Researcher: The target is an acyl-CoA thioester hydrolase from Pseudoteredinibacter, and the starting design is a 64-residue minibinder.

Target sequence: MLIEHFMPRFCETDALGHINNVSYSAWVEQSRTSLLMNRDVIRFADGFNFVLANVNMDFMAEGYFGQQVSNHSWISELGRSSLSIRTDIFQEQRQLLKARSTLVYFDLQQKKTCPMPDEFRALIENSASYRPD

Starting binder sequence: SEIERAFAGLRRQPPAEQRRILEEDLRDVRAQRRAGPGTQPRRVQAGFEEFEETAEALLAELDS

Folding the sequences together gives this model.
């Protein structure tokens, strides 16, 4: 599991100090990037990458400026051509958001889904951030 | 106000952390205001203005 801490910026709020829903999407995207870049899983030079196929977000509670945010992310499912990432967002003990993202391994030139390399699957399967449901 | 609530959370942080956060956010808010409001509603513009004024006052208090 990857845990990241940061302070929300005031410009990430509705200008009344409540975190904007758009800001949560940006934080979920950042958690996906941080999680996958630690694996060196992106191979732009080879013309392949994960692309986002679906995101589901449940807004659990209102978030506020001036309090630290904790982003918890992990890979929850691993298929032949896809993986799922969960992201839970907190301020202290209060859960703000629950997200589920599905990414597909993609041939950027042919613009189609393809199986991820076996060595790549093995790296993910042996990772501490792989926590299957 | 809701902005007062937002600053209440900040005021519970150590003074050095309060200063760091205020300076970073003032930089962002000032840059956004210099770029112009674009299509922002007037109430959002007023919120950024109130934040800037309040943050400046708090920084002055922390420096005293």
């Amino acid at each position: 599991m990857l845990i990241e801490h940061f302070m929300p910026r005031f410009c990430e709020t509705d200008a009344l100090g409540h975190i904007n829903n758009v800001s949560y999407s940006a934080w979920v995207e950042q958690s996906r990037t941080s999680l996958l870049m630690n694996r060196d899983v992106i191979r732009f030079a080879d013309g392949f990458n994960f692309v986002l196929a679906n995101v589901n977000m449940d807004f659990m509670a209102e978030g506020y400026f001036g309090q630290q945010v904790s982003n918890h992310s992990w890979i929850s499912e691993l298929g032949r051509s896809s993986l799922s990432i969960r992201t839970d967002i907190f301020q202290e003990q209060r859960q703000l958001l629950k997200a589920r993202s599905t990414l597909v391994y993609f041939d950027l030139q042919q613009k189609k889904t393809c199986p991820m390399p076996d060595e790549f699957r093995a790296l993910i399967e042996n990772s501490a951030s792989y926590r299957p449901d | 106000s809701e902005i007062e609530r937002a600053f209440a959370g900040l005021r519970r942080q150590p003074p050095a952390e309060q200063r760091r956060i205020l300076e970073e956010d003032l930089r962002d808010v000032r840059a956004q205001r210099r770029a112009g409001p674009g299509t922002q509603p007037r109430r959002v513009q007023a919120g950024f203005e109130e934040f800037e004024e309040t943050a400046e006052a708090l920084l002055a208090e922390l420096d005293s």

Which site are we discussing?

Modeller: It is mostly loops, spanning target M7 to C11, D14 to H18, and Y64 to Q68, with F10 and C11 in a helix. Every structure and binding outcome here is computed rather than measured.

Researcher: How would Q13->Y change the binder's engagement with the target?

Modeller: It strengthens predicted engagement, and this variant becomes the current lead. The starting design has no reliable placement, whereas Y13, in a binder loop, lies against target M7 and hydrogen-bonds to the backbone of target Q68. Tyrosine plausibly suits this spot by combining a broad ring with a polar tip.

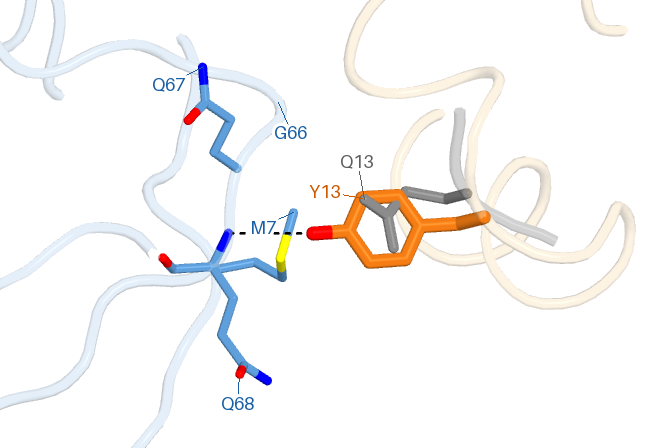
Binder Q13->Y is shown with the old side chain gray, the new one orange, and target M7, G66, Q67 and Q68 blue. Only one of the repeated predictions is pictured each time, with dashes for its possible hydrogen bonds; the text counts only contacts that most of the models share.

Researcher: After D25->S, does the binder bind more or less avidly?

Modeller: Far less avidly, the prediction suggests. In binder helix 2, D25 touches target R9, F10 and F65, forming a salt bridge with R9 and a hydrogen bond to the F10 backbone. Serine, shorter and uncharged, probably cannot maintain this network, and the variant has no dependable position.

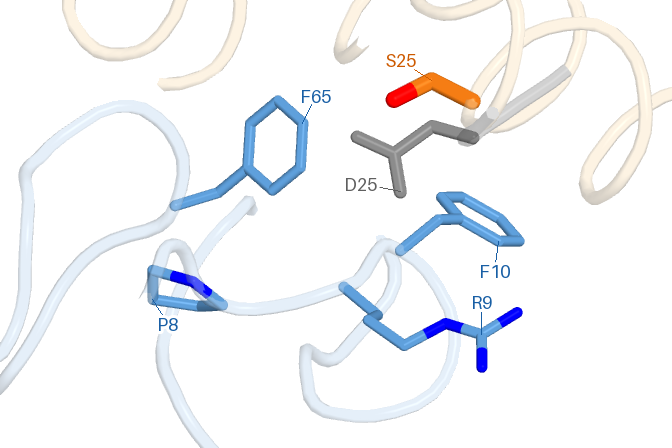
Binder D25->S is shown with target P8, R9, F10 and F65.

Researcher: Can you tell me whether I3->Q + I21->M damages the interface?

Modeller: Yes, predicted binding suffers greatly. Binder I3 in helix 1 rests on target F10 and L16, and binder I21 in helix 2 meets target M7. With both replaced, docking becomes uncertain. Polar glutamine may suit that oily patch poorly, but neither replacement can be blamed alone.

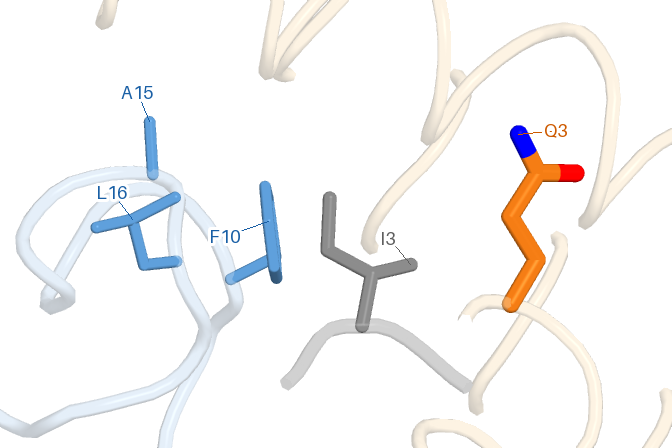
Binder I3->Q is shown near target F10, A15 and L16, with the variant overlaid on the earlier design's pose.

Researcher: How would Y13->S change engagement?

Modeller: It weakens modelled engagement, so Y13 stays. Serine is probably too small to cover target M7 and reach the Q68 backbone as tyrosine does, and no convincing complex emerges.

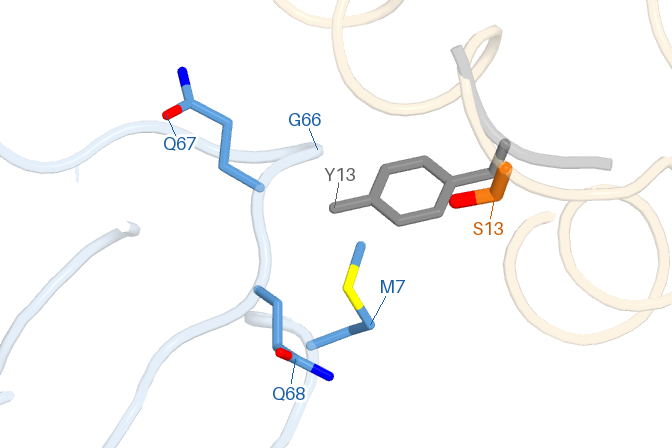
Binder Y13->S is shown with target M7, G66, Q67 and Q68.

Researcher: After D28->S, is binding more or less avid?

Modeller: Less avid, by prediction. D28 in binder helix 2 forms a salt bridge with target R9. Serine offers no negative charge, which may explain why the variant cannot be placed reliably.

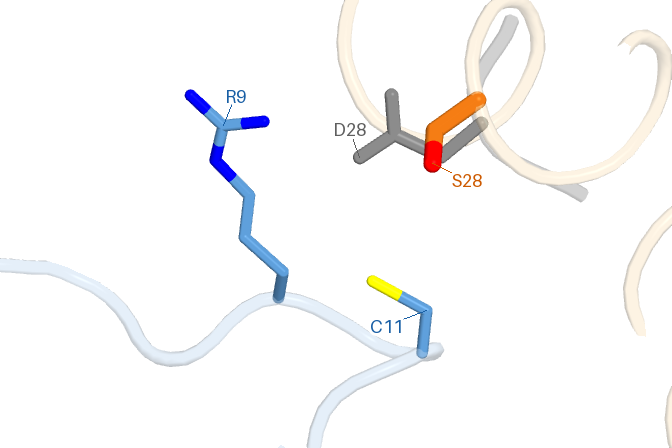
Binder D28->S is shown with target R9 and C11.

Researcher: Does A6->S damage the interface?

Modeller: No, binding is expected to hold, though the current lead keeps alanine. At this position in binder helix 1, both residues lean on target F65, and the added hydroxyl brings no apparent benefit.

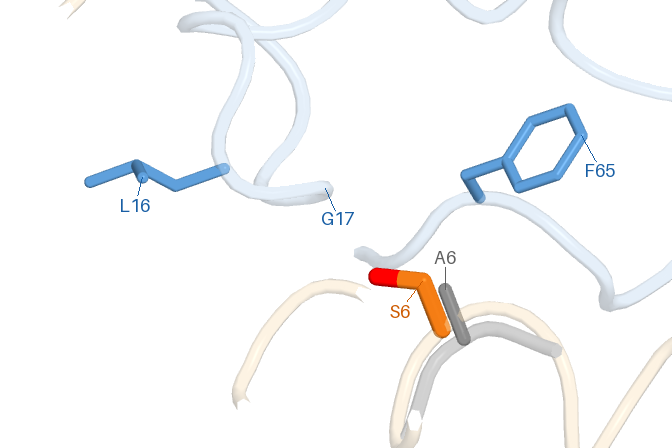
Binder A6->S is shown with target L16, G17 and F65.

Researcher: How would G9->K + Q32->R change engagement?

Modeller: It strengthens computed engagement, and both replacements carry forward. In binder helix 1, G9 only grazes target G66, while K9 lies along target Q67. In binder helix 2, R32 settles against target C11, which Q32 merely brushes. Longer side chains may bridge these gaps, but their contributions cannot be separated.

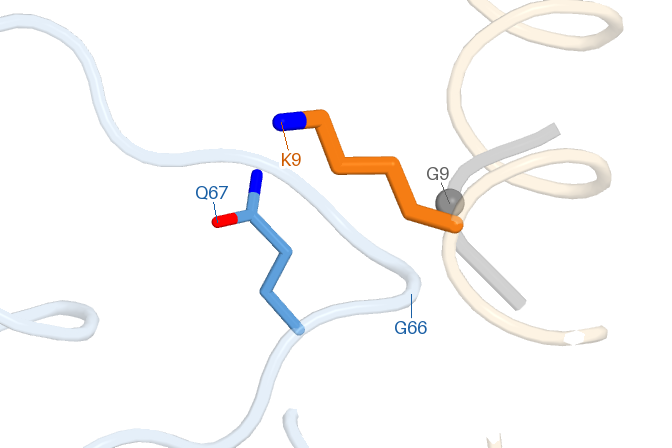
Binder G9->K is shown with target G66 and Q67.

Researcher: After D28->E, does the binder bind more or less avidly?

Modeller: More avidly in the prediction, so E28 joins the current lead. It keeps the salt bridge with target R9 and adds contact with target C11, probably through its extra methylene. The gain comes even though binder D25 loses its own salt bridge to R9 and its packing against target F10.

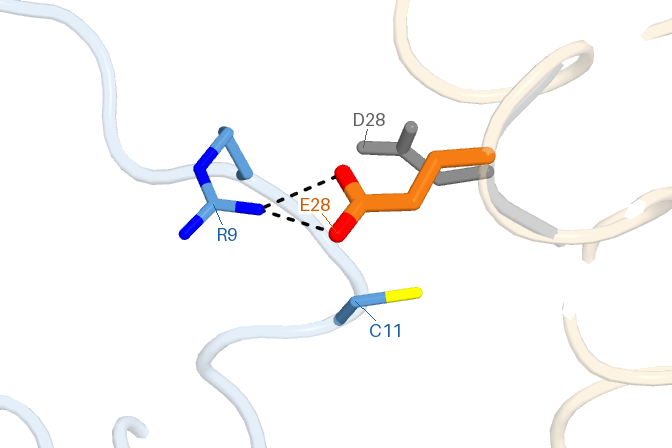
Binder D28->E is shown with target R9 and C11.

Researcher: Can you tell me whether D25->E damages the interface?

Modeller: Yes, modelled binding suffers severely. Binder D25 still touches target R9 and hydrogen-bonds to the F10 backbone, whereas the glutamate variant finds no trustworthy arrangement. The charge is unchanged, which suggests that side-chain length matters for that bond.

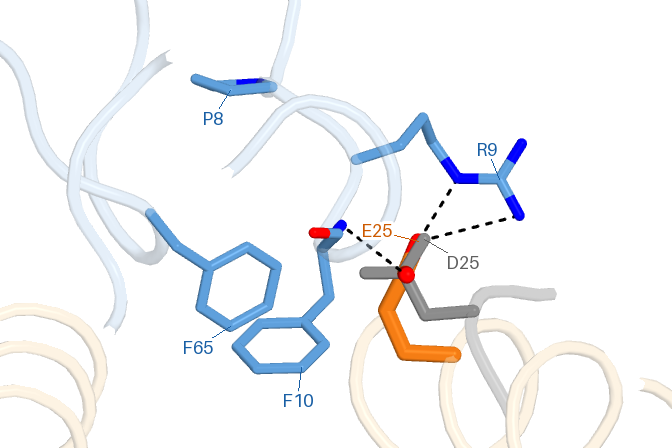
Binder D25->E is shown with target P8, R9, F10 and F65.

Researcher: How would D25->S change engagement now that the binder carries E28?

Modeller: It greatly weakens predicted engagement, again leaving the placement unresolved. Binder D25 has no salt bridge to lose this time, so its fit against target R9 and its bond to the F10 backbone seem important in themselves. Aspartate stays.

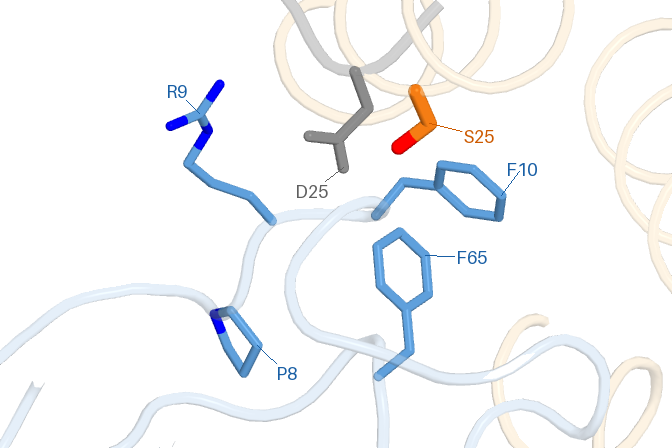
Binder D25->S is shown with target P8, R9, F10 and F65.

Researcher: After R32->K, is binding more or less avid?

Modeller: Apparently neither; computed binding looks about the same, and R32 stays. Either binder residue rests against target C11, so a long, positive side chain seems to serve with or without arginine's particular tip.

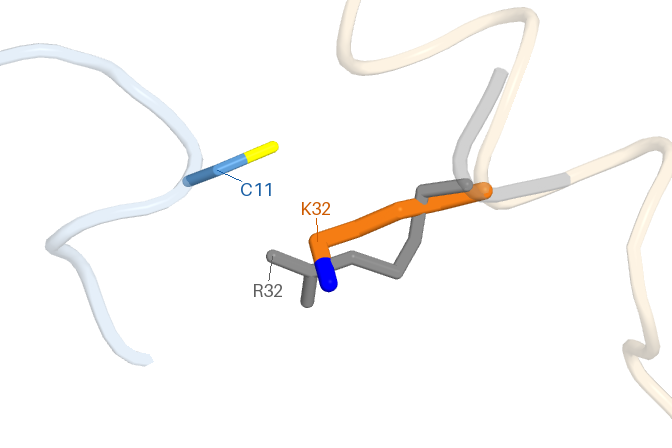
Binder R32->K is shown with target C11.

Researcher: Does F51->M damage the interface?

Modeller: Yes, binding is predicted to suffer badly. F51 in binder helix 3 nestles against target F10 and F65, and with methionine there is no credible docking. Methionine is hydrophobic too, so this aromatic patch may need the flat, rigid surface of a ring.

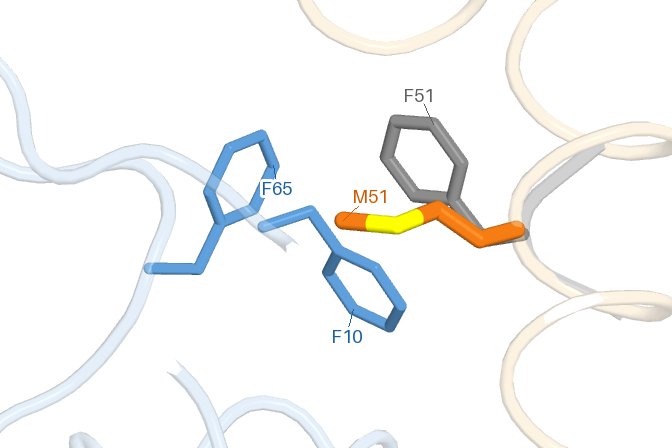
Binder F51->M is shown near target F10 and F65, with the variant overlaid on the earlier design's pose.

Researcher: How would A6->G change engagement?

Modeller: It strengthens modelled engagement, and G6 is kept. Alanine sits against target F65, while glycine only skims F65 and G66. Elsewhere, however, binder E2 now reaches target G17 and Y64, and binder F7 meets target F65. Removing the methyl group may let helix 1 settle closer, which would also fit the lack of gain from serine.

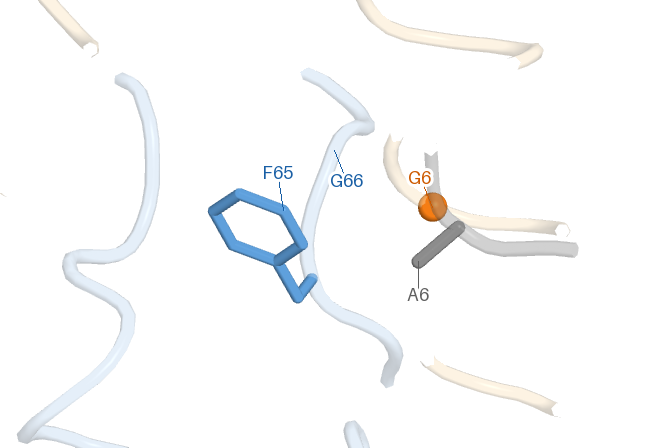
Binder A6->G is shown with target F65 and G66.

Researcher: After E28->S, does the binder bind more or less avidly?

Modeller: Much less avidly, by prediction. The salt bridge to target R9 disappears, and contact with target C11 becomes marginal. Together with the earlier replacements at binder position 28, this suggests that negative charge matters and glutamate's reach adds to it.

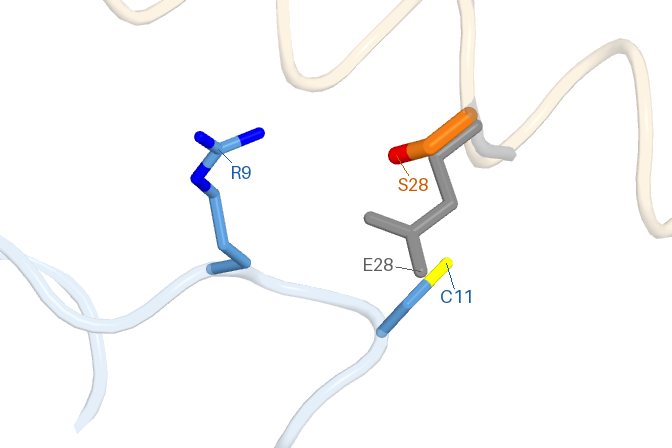
Binder E28->S is shown with target R9 and C11.

Researcher: Can you tell me whether V44->I damages the interface?

Modeller: No, predicted binding holds, and the current lead retains valine. In binder helix 3, V44 touches target A15, whereas I44 touches target L16. One hydrophobic contact seems to substitute for another.

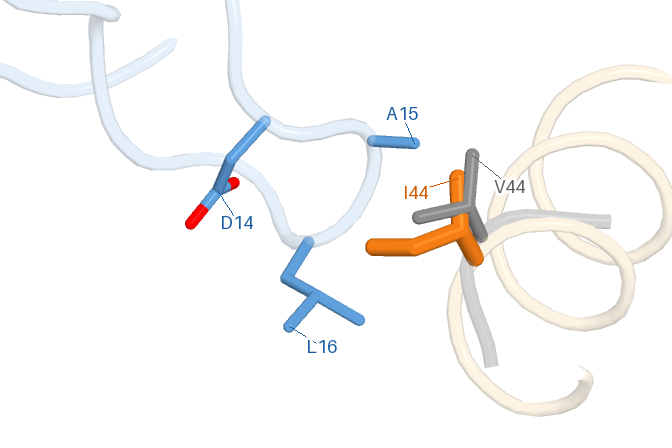
Binder V44->I is shown with target D14, A15 and L16.

Researcher: How would E2->A change engagement?

Modeller: It leaves computed engagement essentially unchanged and is not adopted. E2 in binder helix 1 lies against target G17 and Y64; alanine keeps G17 and trades Y64 for H18. The negative charge appears dispensable here.

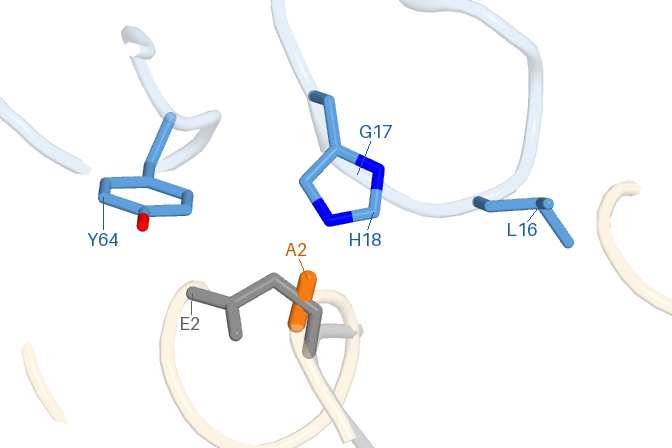
Binder E2->A is shown with target L16, G17, H18 and Y64.

Researcher: After K9->T + Y13->S, is binding more or less avid?

Modeller: Less avid in the prediction, so neither carries forward. Binder T9 keeps lysine's contact with target Q67 and adds G66, but binder S13 has no lasting contact in place of tyrosine's hold on target M7 and Q68. Losing tyrosine is the likelier cause, given the earlier result for Y13->S alone, though threonine's own effect is unknown.

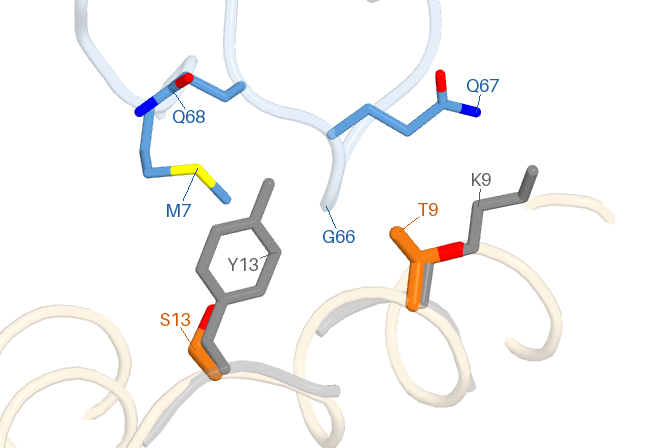
Binder K9->T + Y13->S is shown with target M7, G66, Q67 and Q68.

Researcher: Does R12->N damage the interface?

Modeller: No, binding is expected to hold, and R12 stays. Neither residue at this position in binder helix 1 touches the target consistently, which probably explains the indifference.

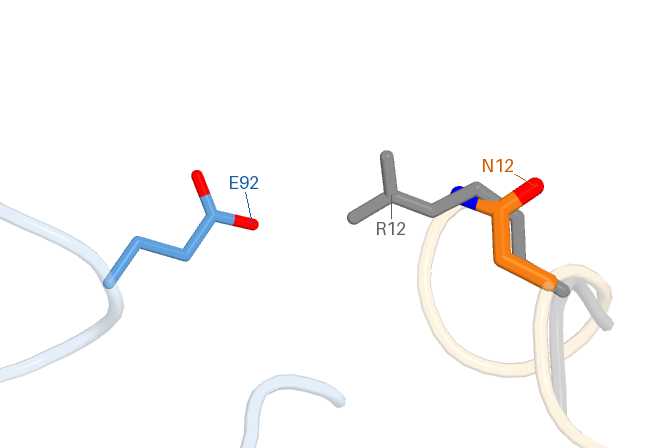
Binder R12->N is shown with target E92.

Researcher: How would E2->Q change engagement?

Modeller: It strengthens predicted engagement, and this variant becomes the current lead. Binder Q2 retains target G17 and Y64 and adds H18. A neutral side chain of glutamate's length may combine the reach to Y64 with the H18 contact seen for alanine.

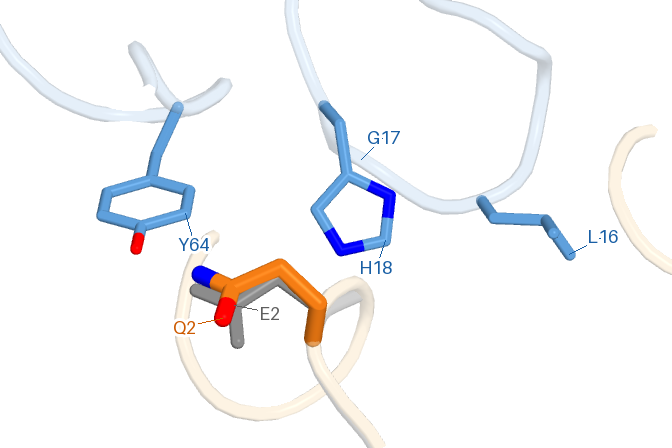
Binder E2->Q is shown with target L16, G17, H18 and Y64.

Researcher: Which design is best overall?

Modeller: The one carrying E2->Q + A6->G + G9->K + Q13->Y + D28->E + Q32->R. Its predicted binding is far better than the starting design's, and its interface is modelled with confidence.

Final binder sequence: SQIERGFAKLRRYPPAEQRRILEEDLREVRARRRAGPGTQPRRVQAGFEEFEETAEALLAELDS

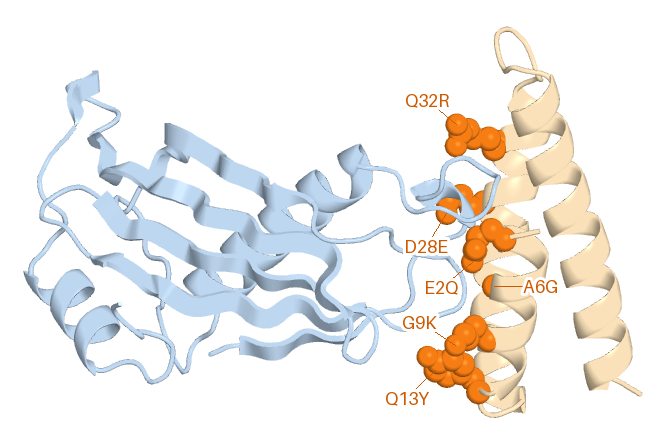
The final complex is shown with the target pale blue, the binder pale orange, and side chains that differ from the start as orange spheres.

Researcher: What does this target want from a binder?

Modeller: The predictions favor hydrophobic cover for target F10, A15, L16 and F65, supplied by binder I3, F7, V29, V44, F48 and F51, although F7, V29 and F48 are supported by contacts alone. Beside that patch, they favor two binder acids of different lengths: D25 for the backbone of target F10, and E28 for target R9 and C11. Binder Y13 and I21 cover target M7, with the tyrosine also bonding to the backbone of target Q68.

Elsewhere on the binder, they favor neutral Q2, tiny G6, and the long side chains K9 and R32 taken as a pair. Positions 12, 32 and 44 tolerate the alternatives discussed. They argue against lengthening or shrinking D25, removing the charge at 28, shrinking Y13 to serine, exchanging the F51 ring for methionine, and making I3->Q + I21->M together.